Student: What chemical problem does this site on mitochondrial 3-hydroxyisobutyryl-CoA hydrolase from Rotaria sordida pose for a 65-residue minibinder?

The target is: MRKCTKIKSQSSFSLQEYLPLINQIFSIDTKNVETIFEELKSNGSQFASKQLSILQKMSPTSLKITLEQLKRGKKFDLKECLKMEYYIIQHRVKTYDFFEGVRAMVIDKDNKPQWQPSQLEDISNEEIANYFSKLSSDKELQL

The starting binder is: MTREEAEEILDEYIELMKEFAKVGEDASEEEALDYYNEFAKYDEVFQLGPFSELMFMTWRKIKNS

Predicted complex (target, then binder):
């Protein structure tokens, strides 16, 4: 039996101060990932700089999935958002970038993942949409 | 990583989702922020973006409706 979620952060991080920025950057339906990067750079705050650093290390596919997730989630209640995440994870754990991320960060610990595709331009909207498809078994997450 | 190790990490994440679903409508803002921080620990593992922000924003939408 392992302990997995008992440790709280040492200080509460106040998202309230940054919620206007989060809402601005992640709630506009016409944005793409490149626009979000430019807005984070323009903001210059410590929070925006940290988010930009995190995002720049992530899989380009994951960035596009996340933006689509936010766009769809604006219309969803909590349980619908959790079901959407479940479908995304089920598709994601079968992909090259999931295993490469685990290889680079957990197994080899070189922190130098080689993402495929490596460029945002190489990822089609259809490819992203497939991550949101229900599974063939139609197995629902029980909430 | 082995398939078994990946399944354990996925199971941990799914249990966190179930926990949040049970208390989400009744959670205080402080509790919801705690869940946001817990979800954020998995962002690098699953190679997902700011999913935890989506969950927190959804929770706030429900509380304010």
């Amino acid at each position: 039996m392992r302990k997995c979620t008992k440790i709280k952060s040492q200080s509460s991080f106040s998202l309230q101060e940054y919620l206007p920025l989060i809402n601005q950057i992640f709630s506009i339906d016409t944005k793409n990932v490149e626009t979000i990067f430019e807005e984070l750079k323009s903001n210059g705050s410590q929070f925006a700089s940290k988010q930009l650093s995190i995002l720049q290390k992530m899989s380009p596919t994951s960035l596009k999935i996340t933006l689509e997730q936010l766009k769809r989630g604006k219309k969803f209640d909590l349980k619908e958002c959790l079901k959407m995440e479940y479908y995304i994870i089920q598709h994601r754990v079968k992909t090259y970038d999931f295993f490469e991320g685990v290889r680079a960060m957990v197994i080899d610990k070189d922190n130098k993942p080689q993402w495929q595709p490596s460029q945002l331009e190489d990822i089609s909207n259809e490819e992203i949409a497939n991550y949101f498809s229900k599974l063939s078994s139609d197995k629902e997450l029980q909430l | 990583m082995t398939r078994e190790e990946a399944e354990e990490i996925l199971d941990e994440y799914i249990e966190l989702m179930k926990e949040f679903a049970k208390v989400g409508e009744d959670a205080s803002e402080e509790e919801a922020l705690d869940y946001y921080n817990e979800f954020a620990k998995y962002d690098e593992v699953f190679q997902l973006g700011p999913f935890s922000e989506l969950m927190f924003m959804t929770w706030r939408k429900i509380k304010n409706s």

Tutor: The site is mostly helical and mixes nonpolar side chains with charged ones, so a binder must bury greasy surface without stranding polar groups away from water. Every structure and binding effect here is computed, not measured, and may be mistaken. Each mutant is compared with the best design so far, the template.

Student: What does M55L do in the binder's third helix?

Tutor: Met55 has no assignable partners, since the starting binder cannot be placed reliably. The mutation brings a predicted gain and enters the template. Leu55 rests against target Leu82, where its branched shape may fit better.

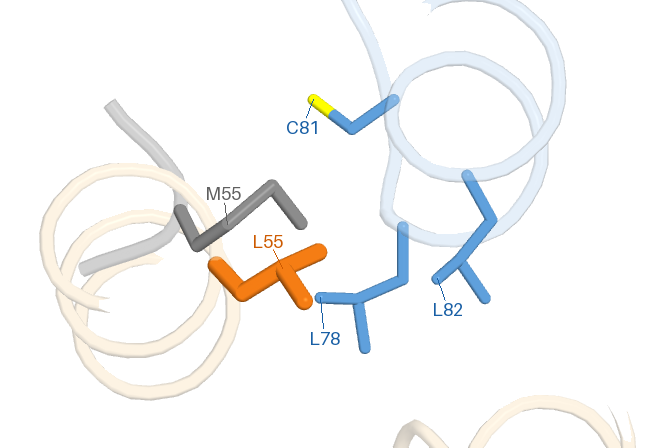
M55L near target Leu78, Cys81 and Leu82, with the old side chain gray, the new one orange and the target blue. The close-ups each come from a single predicted structure, whose polar contacts are dashed; the discussion ignores those that don't recur across predictions.

Student: And E53Y, on the same helix?

Tutor: Glu53 grazes target Leu15. The prediction is about level, so the template stays. Tyr53 lies against target Leu15, Leu19 and Ile22 and hydrogen-bonds to Asn23, but these extra contacts bring no evident benefit.

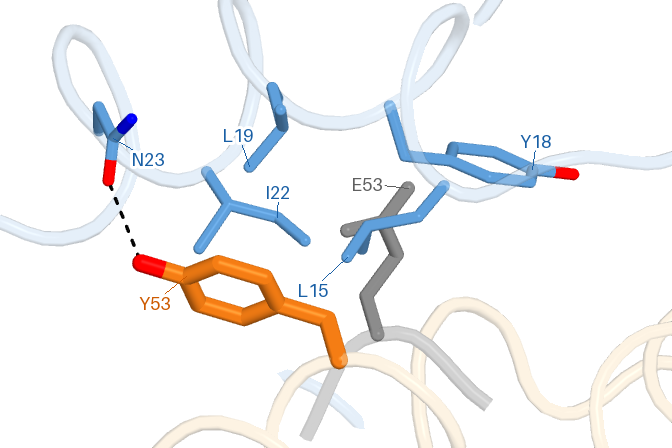
E53Y with target Leu15, Leu19, Ile22 and Asn23.

Student: What about Q47K, in a loop?

Tutor: Gln47 contacts target Gly101 and Trp115 and has a backbone hydrogen bond with Ser62. The mutant roughly ties and is not kept. The binder shifts, and Lys47 meets target Met105 while retaining that bond.

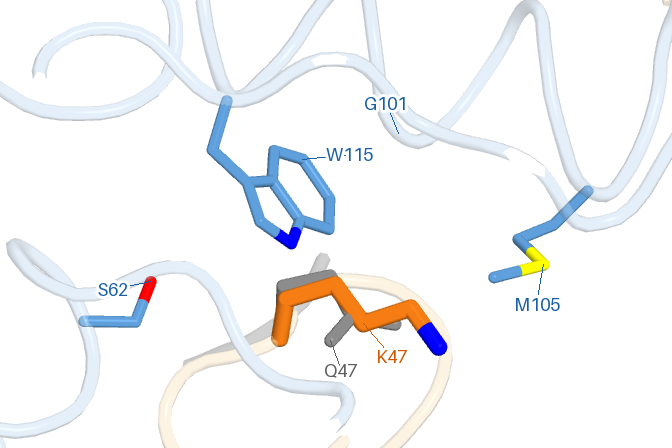
Q47K with target Ser62, Gly101, Met105 and Trp115.

Student: How does F51L fare in helix three?

Tutor: Phe51 sits against target Cys81, Leu82 and Glu85. The mutant comes out behind in the prediction, with no dependable placement. Leucine probably cannot cover the surface that the ring does.

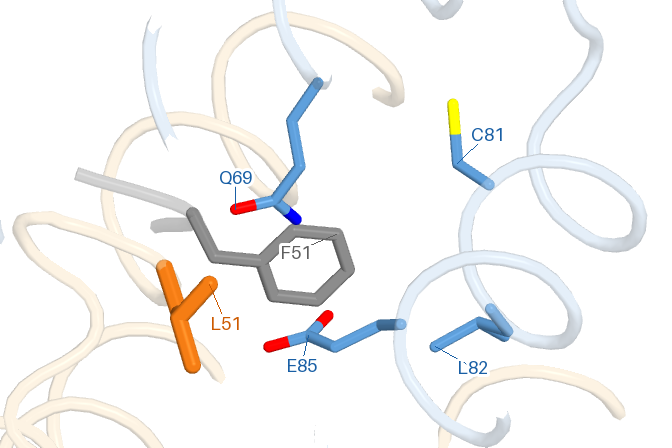
F51L with target Cys81, Leu82 and Glu85.

Student: And E12W, in helix one?

Tutor: Glu12 has no lasting target contact. The prediction hardly changes, and the template stands. Although the binder moves, Trp12 finds no steady partner either.

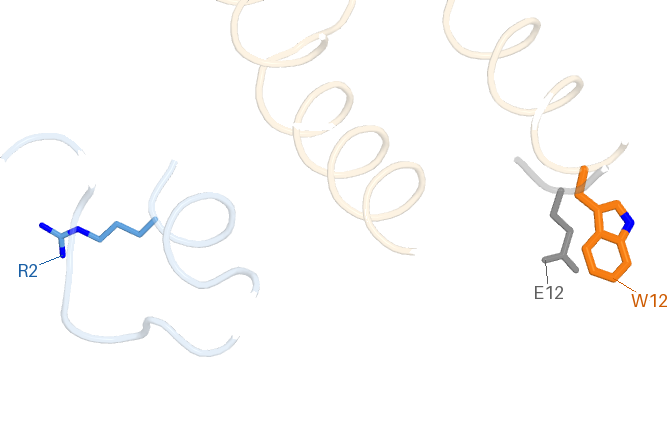
E12W with target Arg2.

Student: What happens with Y35F, in helix two?

Tutor: Tyr35 also lacks a steady target partner. The modelled interface improves, making this the template. Phe35 stays off the target too, so contacts don't explain the gain; losing the hydroxyl might help the binder's own packing.

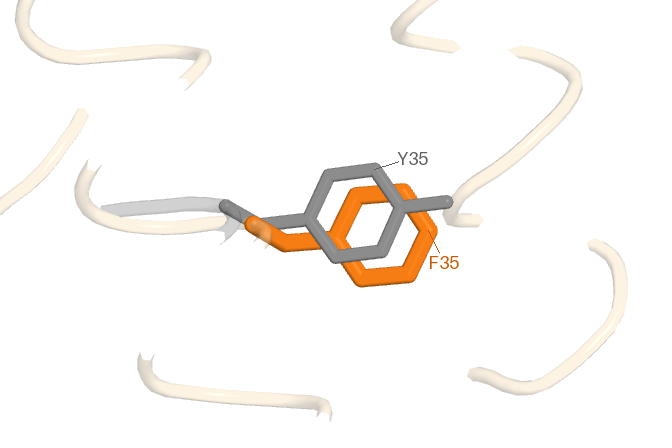
Y35F, with no target residue near enough to draw.

Student: What does F20V do in helix one?

Tutor: Phe20 lies against target Leu78 and Leu82. The predicted loss is large. Val20 only brushes them, probably for lack of reach, and binder Phe46 loses its backbone hydrogen bond with target Arg92.

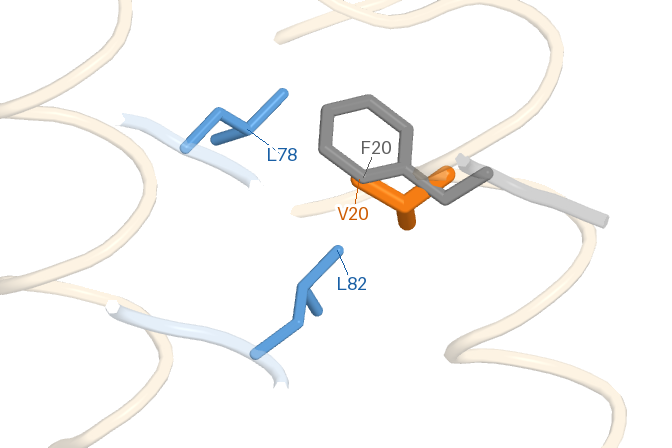
F20V with target Leu78 and Leu82.

Student: Suppose E29V, Y36L and W59Y come together?

Tutor: In helix two, Glu29 has no stable partner and Tyr36 contacts target Leu15; in helix three, Trp59 contacts target Leu78. The modelled interface deteriorates. None of the replacements holds a target contact, so lost aromatic packing may be responsible, though no mutation is isolated.

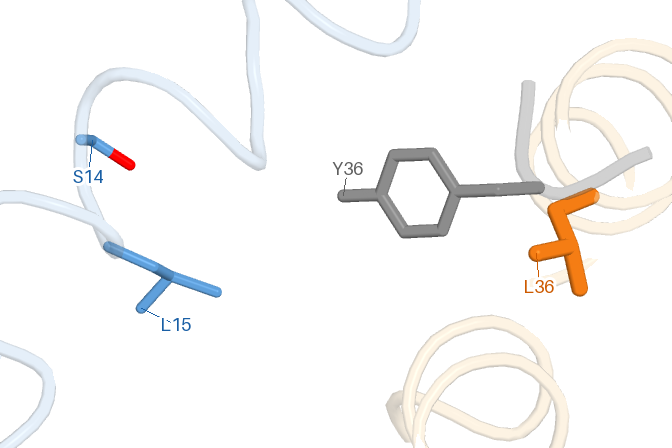
Y36L with target Ser14 and Leu15.

Student: And F20N?

Tutor: The template's Phe20 still covers target Leu78 and Leu82. This mutant falls far behind in the prediction. Asn20 scarcely reaches them, like valine, suggesting that a small side chain is inadequate whether polar or greasy.

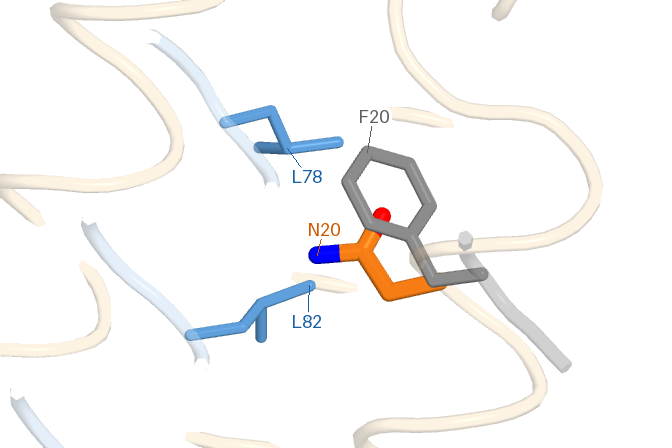
F20N with target Leu78 and Leu82.

Student: What about L33E, P50G and E53D?

Tutor: Leu33, in helix two, has no regular target contact. In helix three, Pro50 skims target Thr66, and Glu53 now rests on target Leu15 and Ile22. The trio comes out ahead in the prediction and is carried forward. The binder shifts: Glu33 stays unengaged, Gly50 brushes target Thr66, Gln69 and Leu70, and Asp53 meets target Gln16. Other contacts disappear, leaving the reason unclear.

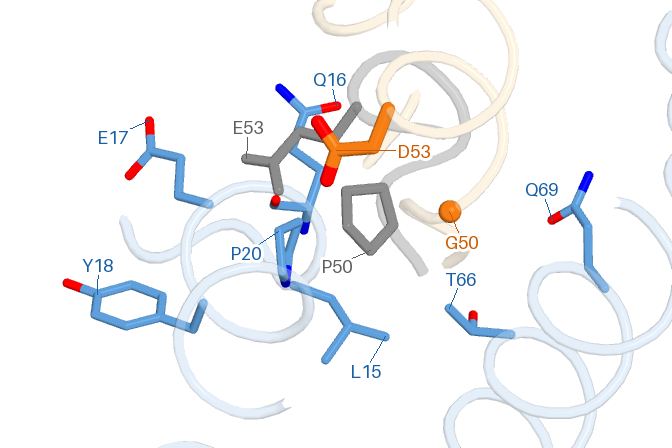
E53D and P50G with target Leu15, Gln16, Thr66 and Gln69.

Student: How do Y13M, F20W, Y36F and Q47N fare together?

Tutor: Tyr13, in helix one, hydrogen-bonds to target Glu85 and touches Ile89. Phe20 covers the leucine pair, and Tyr36 hydrogen-bonds to target Gln16. Gln47 has backbone bonds with target Ser62 and Arg92, besides touching Gly101 and Trp115. A large predicted loss follows, with no trustworthy placement. Removing the hydroxyls or crowding the leucines could each contribute.

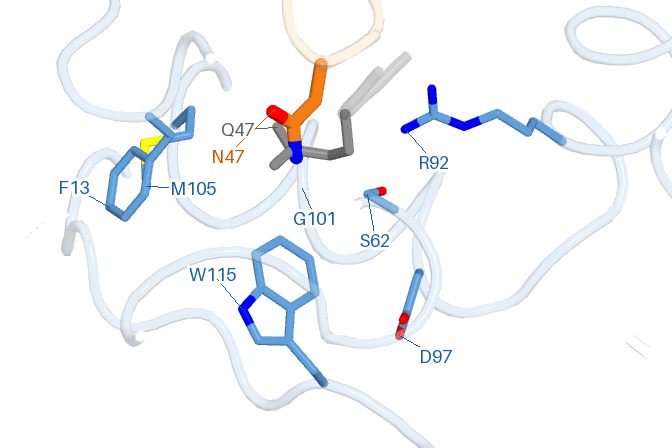
Q47N with target Ser62, Arg92, Gly101 and Trp115.

Student: And A6V, F20Y, E25Y and Q47K?

Tutor: Ala6, in helix one, contacts target Phe98 and Phe99, and loop residue Glu25 grazes target Leu78. Phe20 and Gln47 sit as just described. The modelled interface deteriorates sharply. In the shifted binder, Val6 meets target Val93 and Phe98, Tyr20 keeps only target Leu78, and Tyr25 and Lys47 lack steady partners. Q47K alone is neutral on an earlier template, but blame here cannot be assigned.

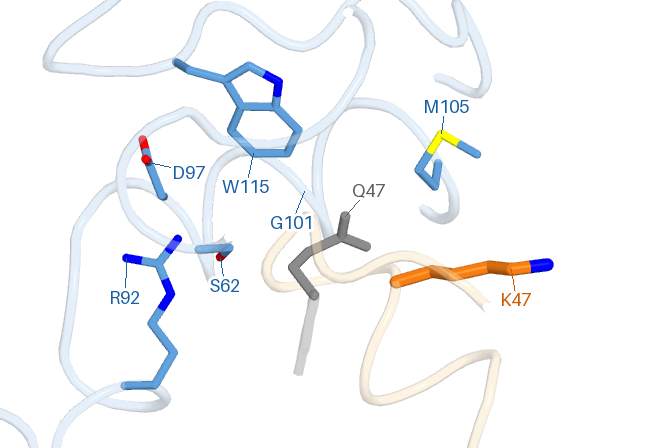
Q47K with target Ser62, Arg92, Gly101 and Trp115.

Student: What does Y42E do in helix two?

Tutor: Tyr42 only brushes target Arg2. The mutant lands far behind in the prediction and cannot be placed reliably. That faint contact explains little; perhaps the ring supports the binder's fold.

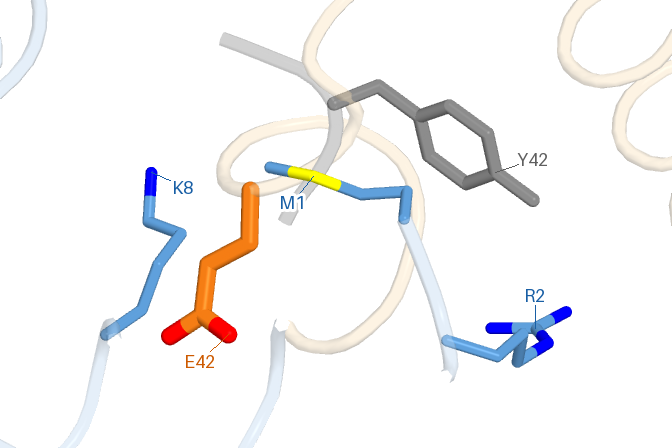
Y42E laid onto the template's pose, with target Met1, Arg2 and Lys8.

Student: And E38F, a turn away?

Tutor: Glu38 forms a salt bridge with target Arg2. There is a large predicted loss. Phe38 finds no lasting partner, and binder Phe46 and Gln47 lose their backbone bonds with target Arg92. The charge pair may help position this helix.

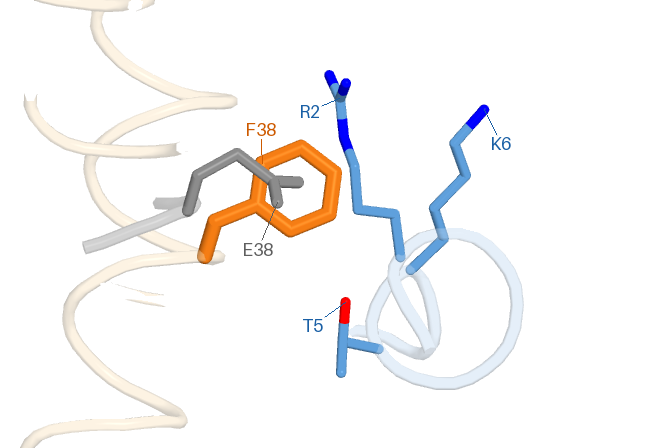
E38F with target Arg2, Thr5 and Lys6.

Student: What about R3E, I14V, D43E and V45L?

Tutor: In helix one, Arg3 grazes target Lys94 and Ile14 rests on target Tyr86. In helix two, Asp43 skims target Gln16, and Val45 target Phe98 and Val102. The set yields a predicted gain and becomes the template. Glu3 brushes target Phe99, Val14 keeps its tyrosine partner, and Leu45 settles against target Val102. Leucine's longer reach may help, though it isn't isolated, and Glu43 sits near the like charge of target Glu85.

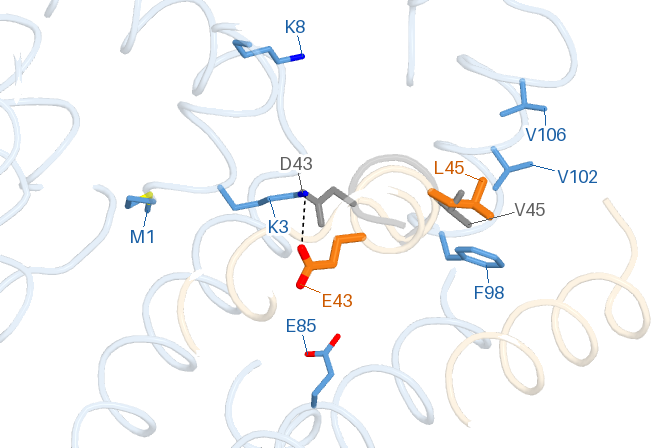
V45L and D43E with target Glu85, Phe98 and Val102.

Student: And A21F, F46I, G49E and G50K?

Tutor: Ala21, in helix one, grazes target Leu82 and Leu143. Phe46, in helix two, contacts target Ile89, Val93 and Phe98 and bonds with Arg92. Loop residue Gly49 and neighboring Gly50 both skim target Thr66. The mutant comes out far behind in the prediction. The binder shifts, and Phe21 gains packing around target Leu78 and Leu82, but Ile46 loses target Val93 and Arg92, while Glu49 and Lys50 merely brush target Met58. Losing the ring or the flexible glycines may unseat the loop.

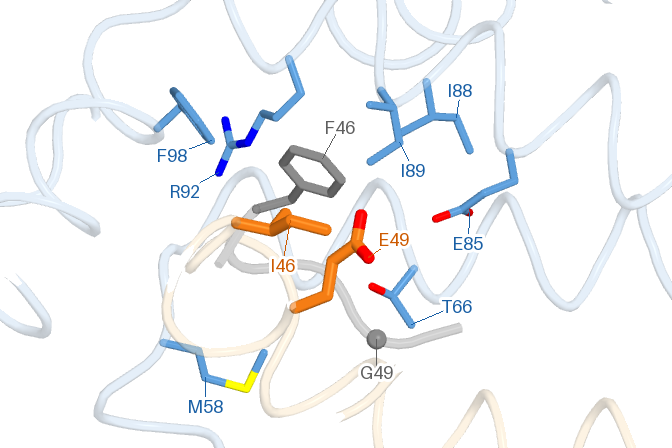
F46I and G49E with target Met58, Thr66, Ile89, Arg92 and Phe98.

Student: Which design is best overall?

Tutor: The template carrying R3E, I14V, L33E, Y35F, D43E, V45L, P50G, E53D and M55L, which is predicted to be far ahead of the start, with a confidently modelled interface.

Its sequence is: MTEEEAEEILDEYVELMKEFAKVGEDASEEEAEDFYNEFAKYEELFQLGGFSDLLFMTWRKIKNS

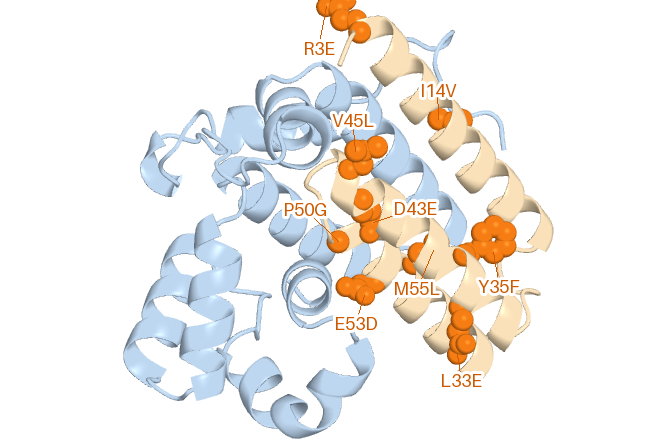
The final complex, with the target pale blue, the binder pale orange and side chains that differ from the start as orange spheres.

Student: So what does this target want from a binder?

Tutor: The predictions favor nonpolar cover over two patches. Around target Leu78, Cys81 and Leu82, they favor phenylalanine at binder positions 20 and 51 and leucine at 55, each supported by single mutations, with Trp59 alongside. Around target Ile89, Val93, Phe98 and Val102, the model uses binder Met1, Ala6, Leu10, Leu45 and Phe46, though their individual worth is less certain.

Polar links complete the modelled interface: binder Tyr13 hydrogen-bonds to target Glu85, and binder Gln47 makes backbone bonds with target Ser62 and Arg92. The predictions also favor keeping the binder's acidic Glu38 and aromatic Tyr42. They disfavor smaller side chains at positions 20 and 51, and changes that break the bond between binder Phe46 and target Arg92, whose disappearance accompanies several losses.